How can one binder cover a surface that mixes tiny side chains, larger hydrophobic groups, polar backbone and charge? This site on bacterial 6-carboxy-5,6,7,8-tetrahydropterin synthase presents all of these across strands, loops and a helix, and our binder is a nanobody. Every structure and effect described here is computed by a predictive model, not measured.

Target sequence: MYELVIKSQFAAAHNLRNYGGECESLHGHNWLVEVFIRAEALGPGGMVLDFGILKKEAEGVLQTLDHKYLNDLPYFEKREPSSENIARYIYEALVEKLRPYHIKPYKVTAWESEGAGASYMGEER

Starting nanobody: QVQLVESGGGLVRTGGSLRLSCAASGSISSENITKWYRQAPGLQREWIATILDPEFTTYASSVEGRFTGSRENEETVYLYLNNLEPEDTAVYYCEVRDVVKKETYWGQGTQVTVSS

In silico complex, binder last:
Amino acid sequence: MYELVIKSQFAAAHNLRNYGGECESLHGHNWLVEVFIRAEALGPGGMVLDFGILKKEAEGVLQTLDHKYLNDLPYFEKREPSSENIARYIYEALVEKLRPYHIKPYKVTAWESEGAGASYMGEER
Amino acid sequence: QVQLVESGGGLVRTGGSLRLSCAASGSISSENITKWYRQAPGLQREWIATILDPEFTTYASSVEGRFTGSRENEETVYLYLNNLEPEDTAVYYCEVRDVVKKETYWGQGTQVTVSS
């Protein structure tokens, strides 16, 4: 079993609603994003997947969030733009982006700060 | 209805500087996001800066290090344009999203022309 990890980041603003029935104030974060890929076997060049490809696809997904007020994005109209749902958004988008390479993310972790991160691992685990 | 007015544009030589302002004619909630865009003739509008507060201000890579945004108050934001190049020639627009009122305002734009 092999595991690849890449890190990337994006910056965005959000408010969260419905925690105790109250809205949080508008604020911004720099999210550090980790994408984990697992595989049983290696492919060409002794690699699971080229890191350049993985990074490019992940950064393409992050561009859809970067510099945005997340609450205005369609995905977040009825979902709170929490770090949990951000990780899920990125995971689901990467499933589609990586389909041509016959690989799925194992886990996506979105860190809103050095000490606070949320992960989504999909339902197939 | 709140109106936004951009000002400070003009003609400047390559390497020059300008200060743009985005001023609202009415009250803006303290929870708001100001963005700057630009549009060159025949091109799509390009995001260039997001200004929330001193701790959260971000820039497009094409202008990072040359443009600086600052907020004076809820109704007034500046964008400092330094080391201008002919490729920076465009109409510059501000957008304010008032997240309390759930309203988005745009200005009419201010022309920036950079000559060689």

Numbering is sequential along each chain, not by an antibody scheme, and residues belong to the nanobody unless marked as the target's. Each variant is made from and compared with the best design so far, the template.

At the start, E31 and I33 in CDR1, L52 in CDR2 and V99 in CDR3 gather around target L26. Framework W47 rests against target H67, and R97 in CDR3 forms a salt bridge with target D72.

As far as predicted binding goes, F56→W is neutral. This CDR2 phenylalanine lies against target A11, A12, G28 and H29. Tryptophan keeps those contacts and adds a hydrogen bond to target N30, so a larger ring seems to fit without clear benefit. The template keeps F56.

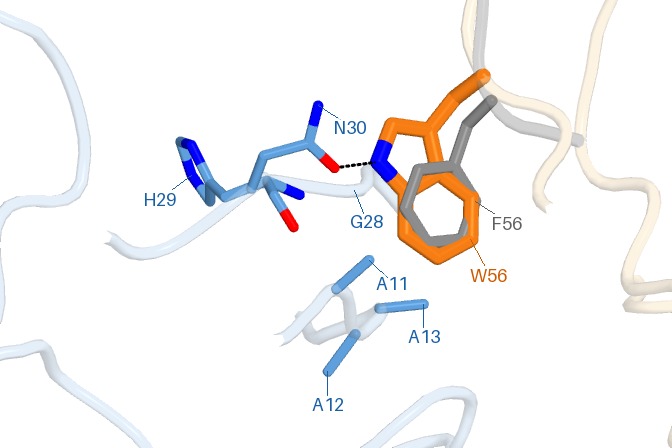
F56→W, with the old side chain gray, the new one orange, and target residues including A11, G28 and N30 blue. These views use one predicted model apiece and draw its polar contacts as dashes; some don't hold up in repeat predictions, and the text doesn't count them.

Due to N32→M/I33→V/F56→M, the modelled interaction is severely undermined. In the template, N32 grazes target L26, I33 sits against target L26 and Y69, and F56 covers the alanine-rich patch. The variant cannot be placed reliably, so its contacts offer no explanation.

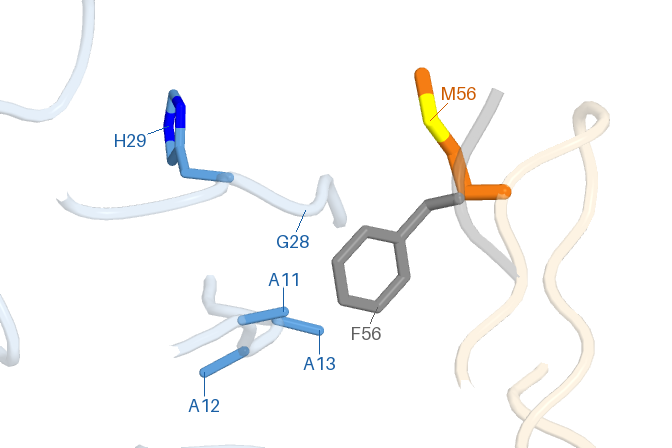
F56→M laid onto the template's pose, near target A11, A12, G28 and H29.

Per the model, F56→Y/T58→E/R97→Y probably lowers affinity for the target. It replaces the threonine that hydrogen-bonds to target H67 and the arginine that pairs with target D72. Losing those partners may matter, but there is no dependable pose to confirm it.

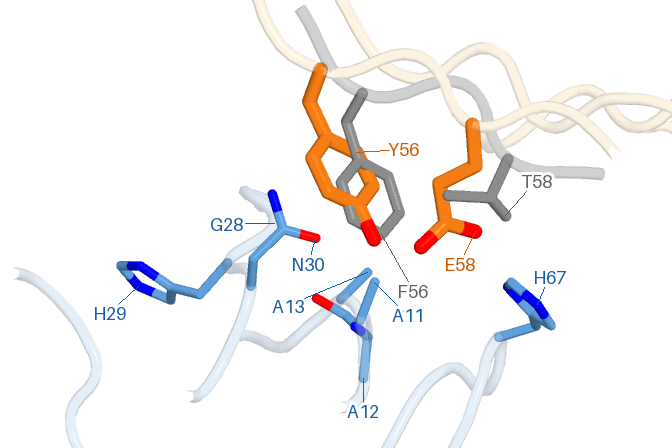
F56→Y/T58→E beside target A11, G28, N30 and H67.

For binding the target, T58→N is predicted to be beneficial. Threonine's hydrogen bond to target H67 disappears, and the longer amide side chain only brushes target A11 and N30. These contacts do not explain the gain at this CDR2 position. The variant becomes the template.

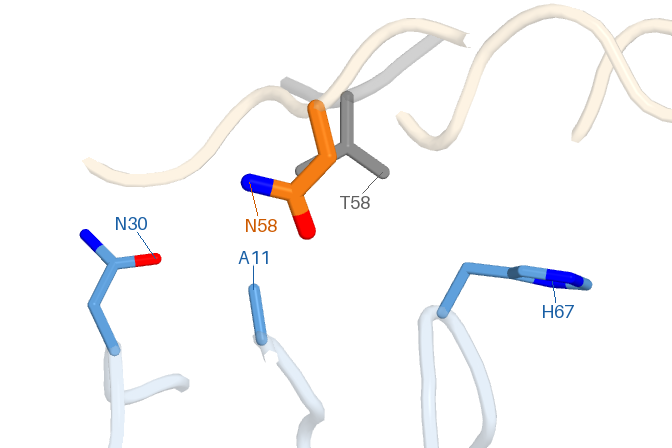
T58→N among target A11, N30 and H67.

With E31→F, the computed interaction is badly undermined. Glutamate lies against target S25 and L26 and hydrogen-bonds to the latter's backbone. A bulky, nonpolar ring may suit this loop edge poorly, although the variant's placement is too uncertain to show how.

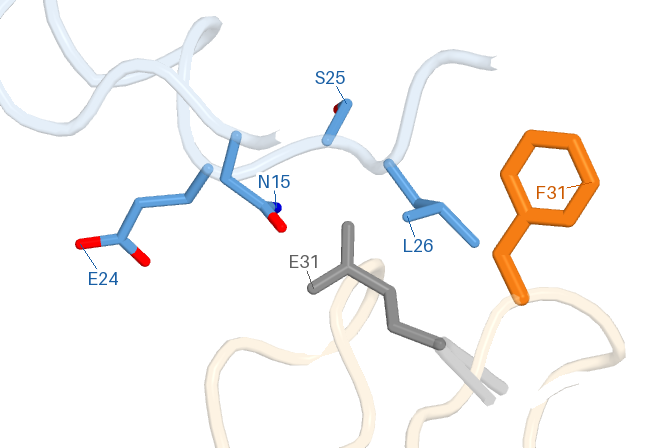
E31→F near target N15, E24, S25 and L26.

The model suggests that I33→V/E55→R/T57→G lowers affinity. The shorter V33 keeps target Y69 but loses target L26. In CDR2, where neither old residue has a steady contact, R55 grazes target H67 and G57 bonds to it backbone to backbone. The pose shifts: K35 and T50 engage target D72, L52 trades target H27 for target Y69, and K35 and W47 lose their contacts with target H67. The losses apparently outweigh the new bonds.

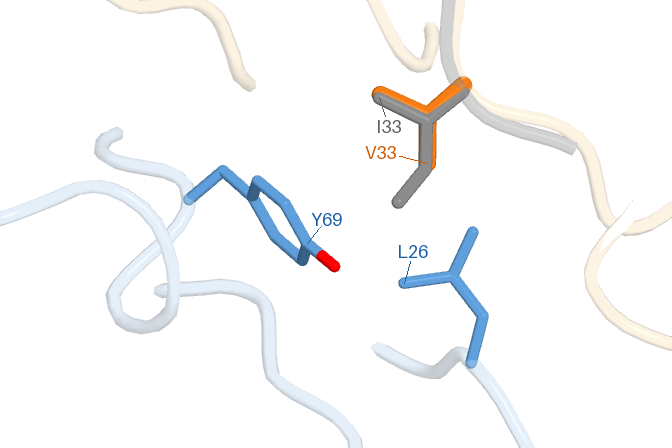
I33→V with target L26 and Y69, the old binder laid onto the new pose.

In terms of expected binding, T50→A/R97→Y/V99→F is highly detrimental. T50 in CDR2 only skims target H67, while V99 contacts target L26 and Y69. Neutral tyrosine cannot replace arginine's salt bridge to target D72, a plausible cost, but no trustworthy pose emerges.

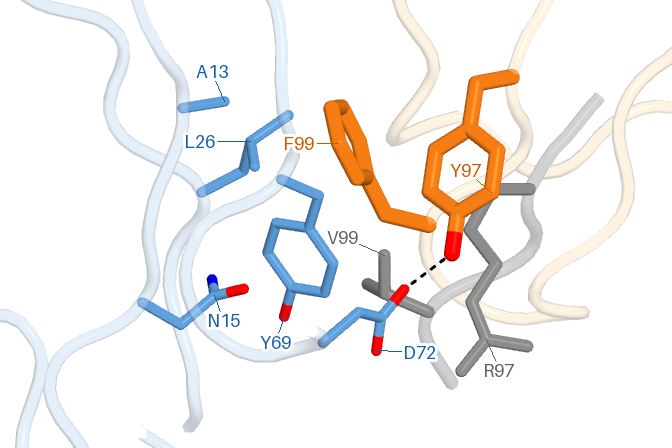
R97→Y/V99→F near target N15, L26, Y69 and D72.

Due to L52→V/E55→R/V99→F, the modelled interaction is reinforced. Positions 52 and 99 both stay against target L26, but V52 exchanges target H27 for target Y69, and F99 exchanges target Y69 for target N15. R55 merely brushes target H67.

The pose shifts, loosening E31's hold on target S25 and L26. K35 gains a salt bridge to target D72, and T50 hydrogen-bonds to that aspartate and meets target Y69. A smaller side chain at 52 and a larger one at 99 may together let the nanobody settle more snugly. All three substitutions enter the template.

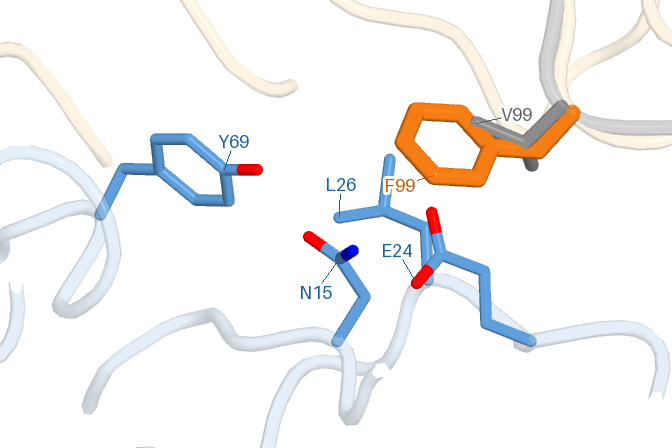
V99→F with target N15, E24, L26 and Y69, the old binder laid onto the new pose.

Per the model, N32→L/F56→D/T57→A probably lowers affinity sharply. F56 now spans target A11, A12, A13, G28, H67 and K68, and T57 makes a backbone hydrogen bond with target H67. No reliable pose is found, but a short, charged aspartate, costly to remove from water, seems a poor stand-in for the ring.

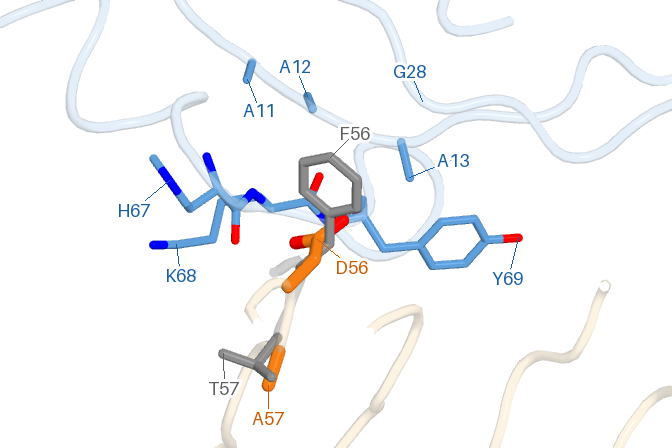
F56→D/T57→A laid onto the template's pose, near target A11, A13, H67 and K68.

As far as predicted binding goes, E103→A is neutral. Neither side chain makes steady contact with the target from this CDR3 position, which probably explains the indifference. The template keeps E103.

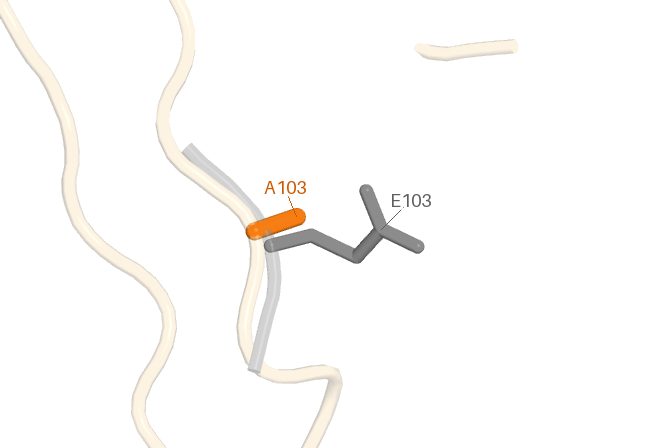
E103→A, with no target residue close enough to be drawn.

Owing to F56→Y/T57→D/F99→L, the computed interaction is greatly undermined. Tyrosine adds only a hydroxyl, yet Y56 loses target A11 and G28. L99 loses target N15 and just grazes target E24 and L26, while I33 also leaves target L26. D57 preserves the backbone bond, so poorer packing is a likely cause, though the added charge could contribute.

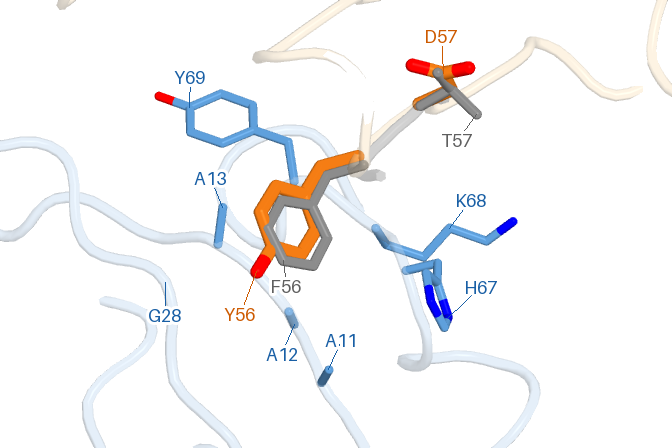
F56→Y/T57→D beside target A11, A13, G28 and H67.

By the model's estimate, N32→L/T50→S/F56→L lowers affinity steeply. L32 still skims target L26, and S50 keeps the hydrogen bond to target D72 but, lacking threonine's methyl, loses target Y69. L56 retains only target H67 and K68, and V52 slips off target L26. Leucine seems unable to cover the alanine patch as a flat ring does.

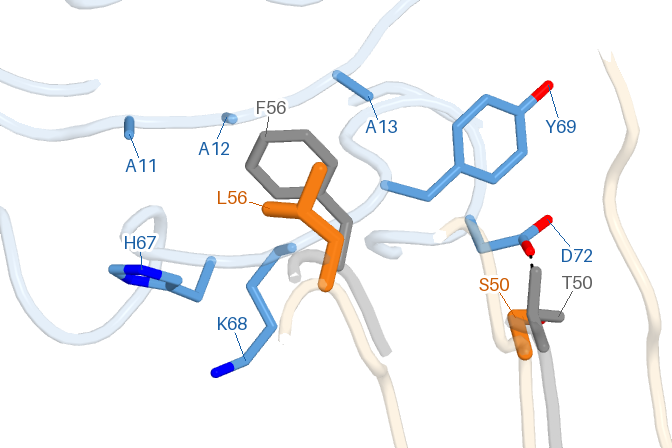
T50→S/F56→L near target A11, A13, H67, Y69 and D72.

For predicted binding, F56→L/T57→I/N58→L is strongly detrimental. In the template, N58 lies along target K68 and Y69 and hydrogen-bonds to the latter's backbone. A leucine side chain cannot form such a bond, and the ring at 56 goes too. Either loss could matter, but the variant has no dependable pose.

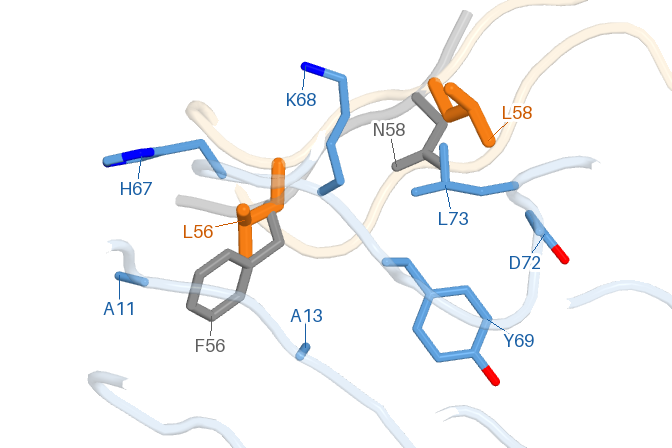
F56→L/N58→L among target A11, A13, H67, K68 and Y69.

Through E31→S/P54→D/T57→G, the modelled interaction is reinforced. Where E31 only brushes target S25 and L26, the compact serine hydrogen-bonds to the backbone of target L26. Position 54 in CDR2 still has no steady contact, and G57 keeps the bond to target H67, which needs no side chain. I33 loses target L26 and F56 loses target K68. The serine's bond may explain the gain, though no variant isolates it. All three substitutions pass into the template.

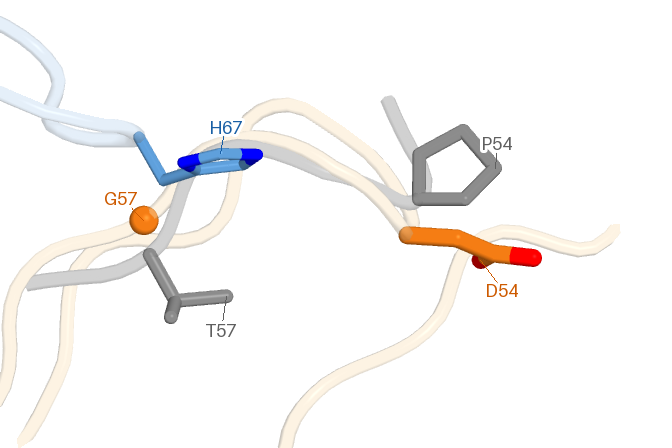
P54→D/T57→G with target H67.

Per the model, V52→L/F56→L/G57→H probably lowers affinity a great deal. L52 loses target A13, L56 holds only target H67, and H57 gives up the backbone bond for glancing contact with target H67 and K68. I33 regains target L26, but S31 loses its bond there. Again, leucine at 56 accompanies an uncovered alanine patch.

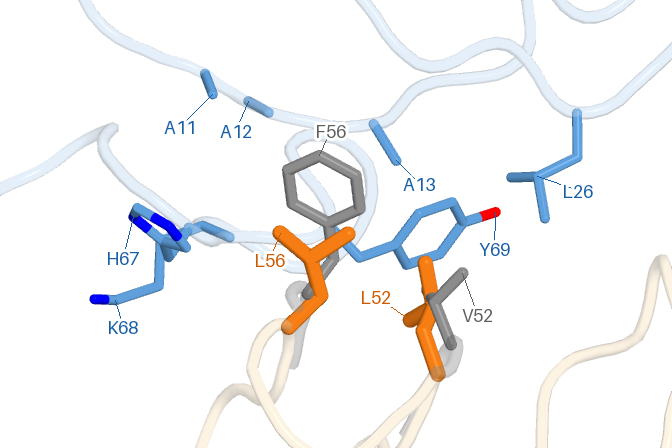
V52→L/F56→L near target A11, A13, L26, H67 and Y69.

Where expected binding is concerned, S31→G/F56→G/K102→Y is very detrimental. G31 loses the bond to target L26, G56 scarcely reaches target H67, and V52 leaves target A13 and L26. Y102 in CDR3 grazes target C23 and S25, where lysine has no steady partner. New contacts from I33 to target L26 and D53 to target H67 apparently cannot compensate.

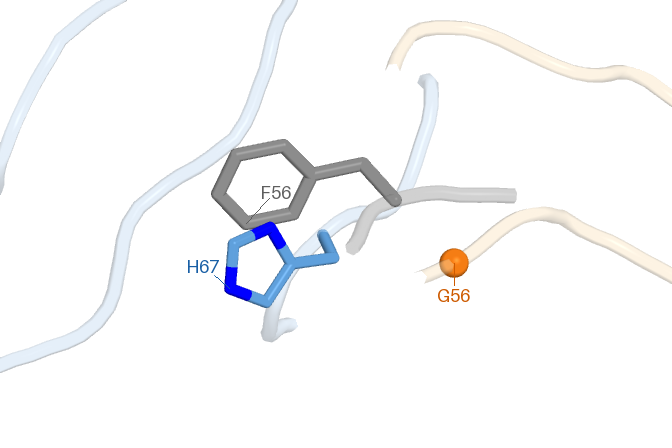
F56→G with target H67, the old binder laid onto the new pose.

After K102→G, the computed interaction is essentially undisturbed. Neither residue has a steady target contact, so the lysine seems dispensable. The template stays as it is.

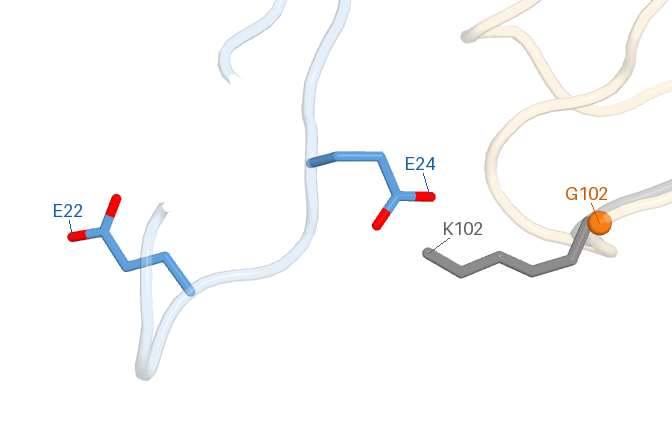
K102→G near target E22 and E24.

The best design overall carries E31→S/L52→V/P54→D/E55→R/T57→G/T58→N/V99→F. It is predicted to bind far better than the starting nanobody, with moderate confidence in the modelled interface.

Final sequence: QVQLVESGGGLVRTGGSLRLSCAASGSISSSNITKWYRQAPGLQREWIATIVDDRFGNYASSVEGRFTGSRENEETVYLYLNNLEPEDTAVYYCEVRDFVKKETYWGQGTQVTVSS

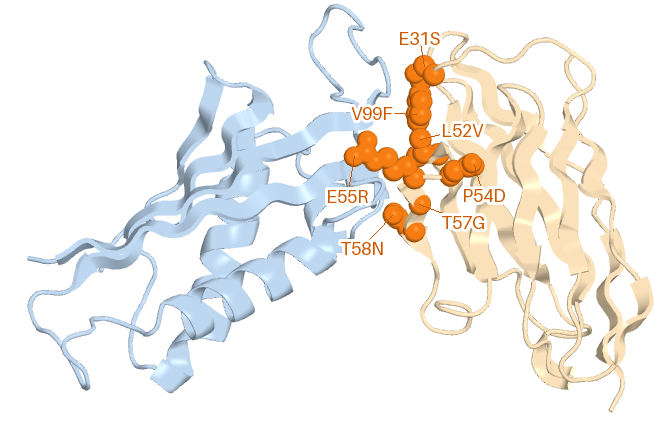
The final complex, with the target pale blue, the nanobody pale orange and the side chains that differ from the start as orange spheres.

The predictions favor an interface centered on CDR2, with an aromatic ring at 56 covering target A11, A12, A13 and G28, whose small size presumably leaves room for it. Phenylalanine serves, as does tryptophan in the starting design. Beside it, G57 bonds through its backbone to target H67, and the polar N58 bonds to the backbone of target Y69.

Around this core, they favor compact hydrophobic side chains at 33 and 52 against target Y69, with V52 also reaching target A13 and L26, and phenylalanine at 99 against target N15. A small polar residue at 31 meets the backbone of target L26, and the positive K35 pairs with target D72. Several of these preferences rest on combined substitutions, while trimming 102 or 103 changes little.

The predictions disfavor phenylalanine at 31, and every variant with an aliphatic residue, aspartate, glycine or even tyrosine at 56 fares worse, although always alongside other substitutions. Above all, they argue against uncovering the target's alanine patch, even when new contacts form elsewhere.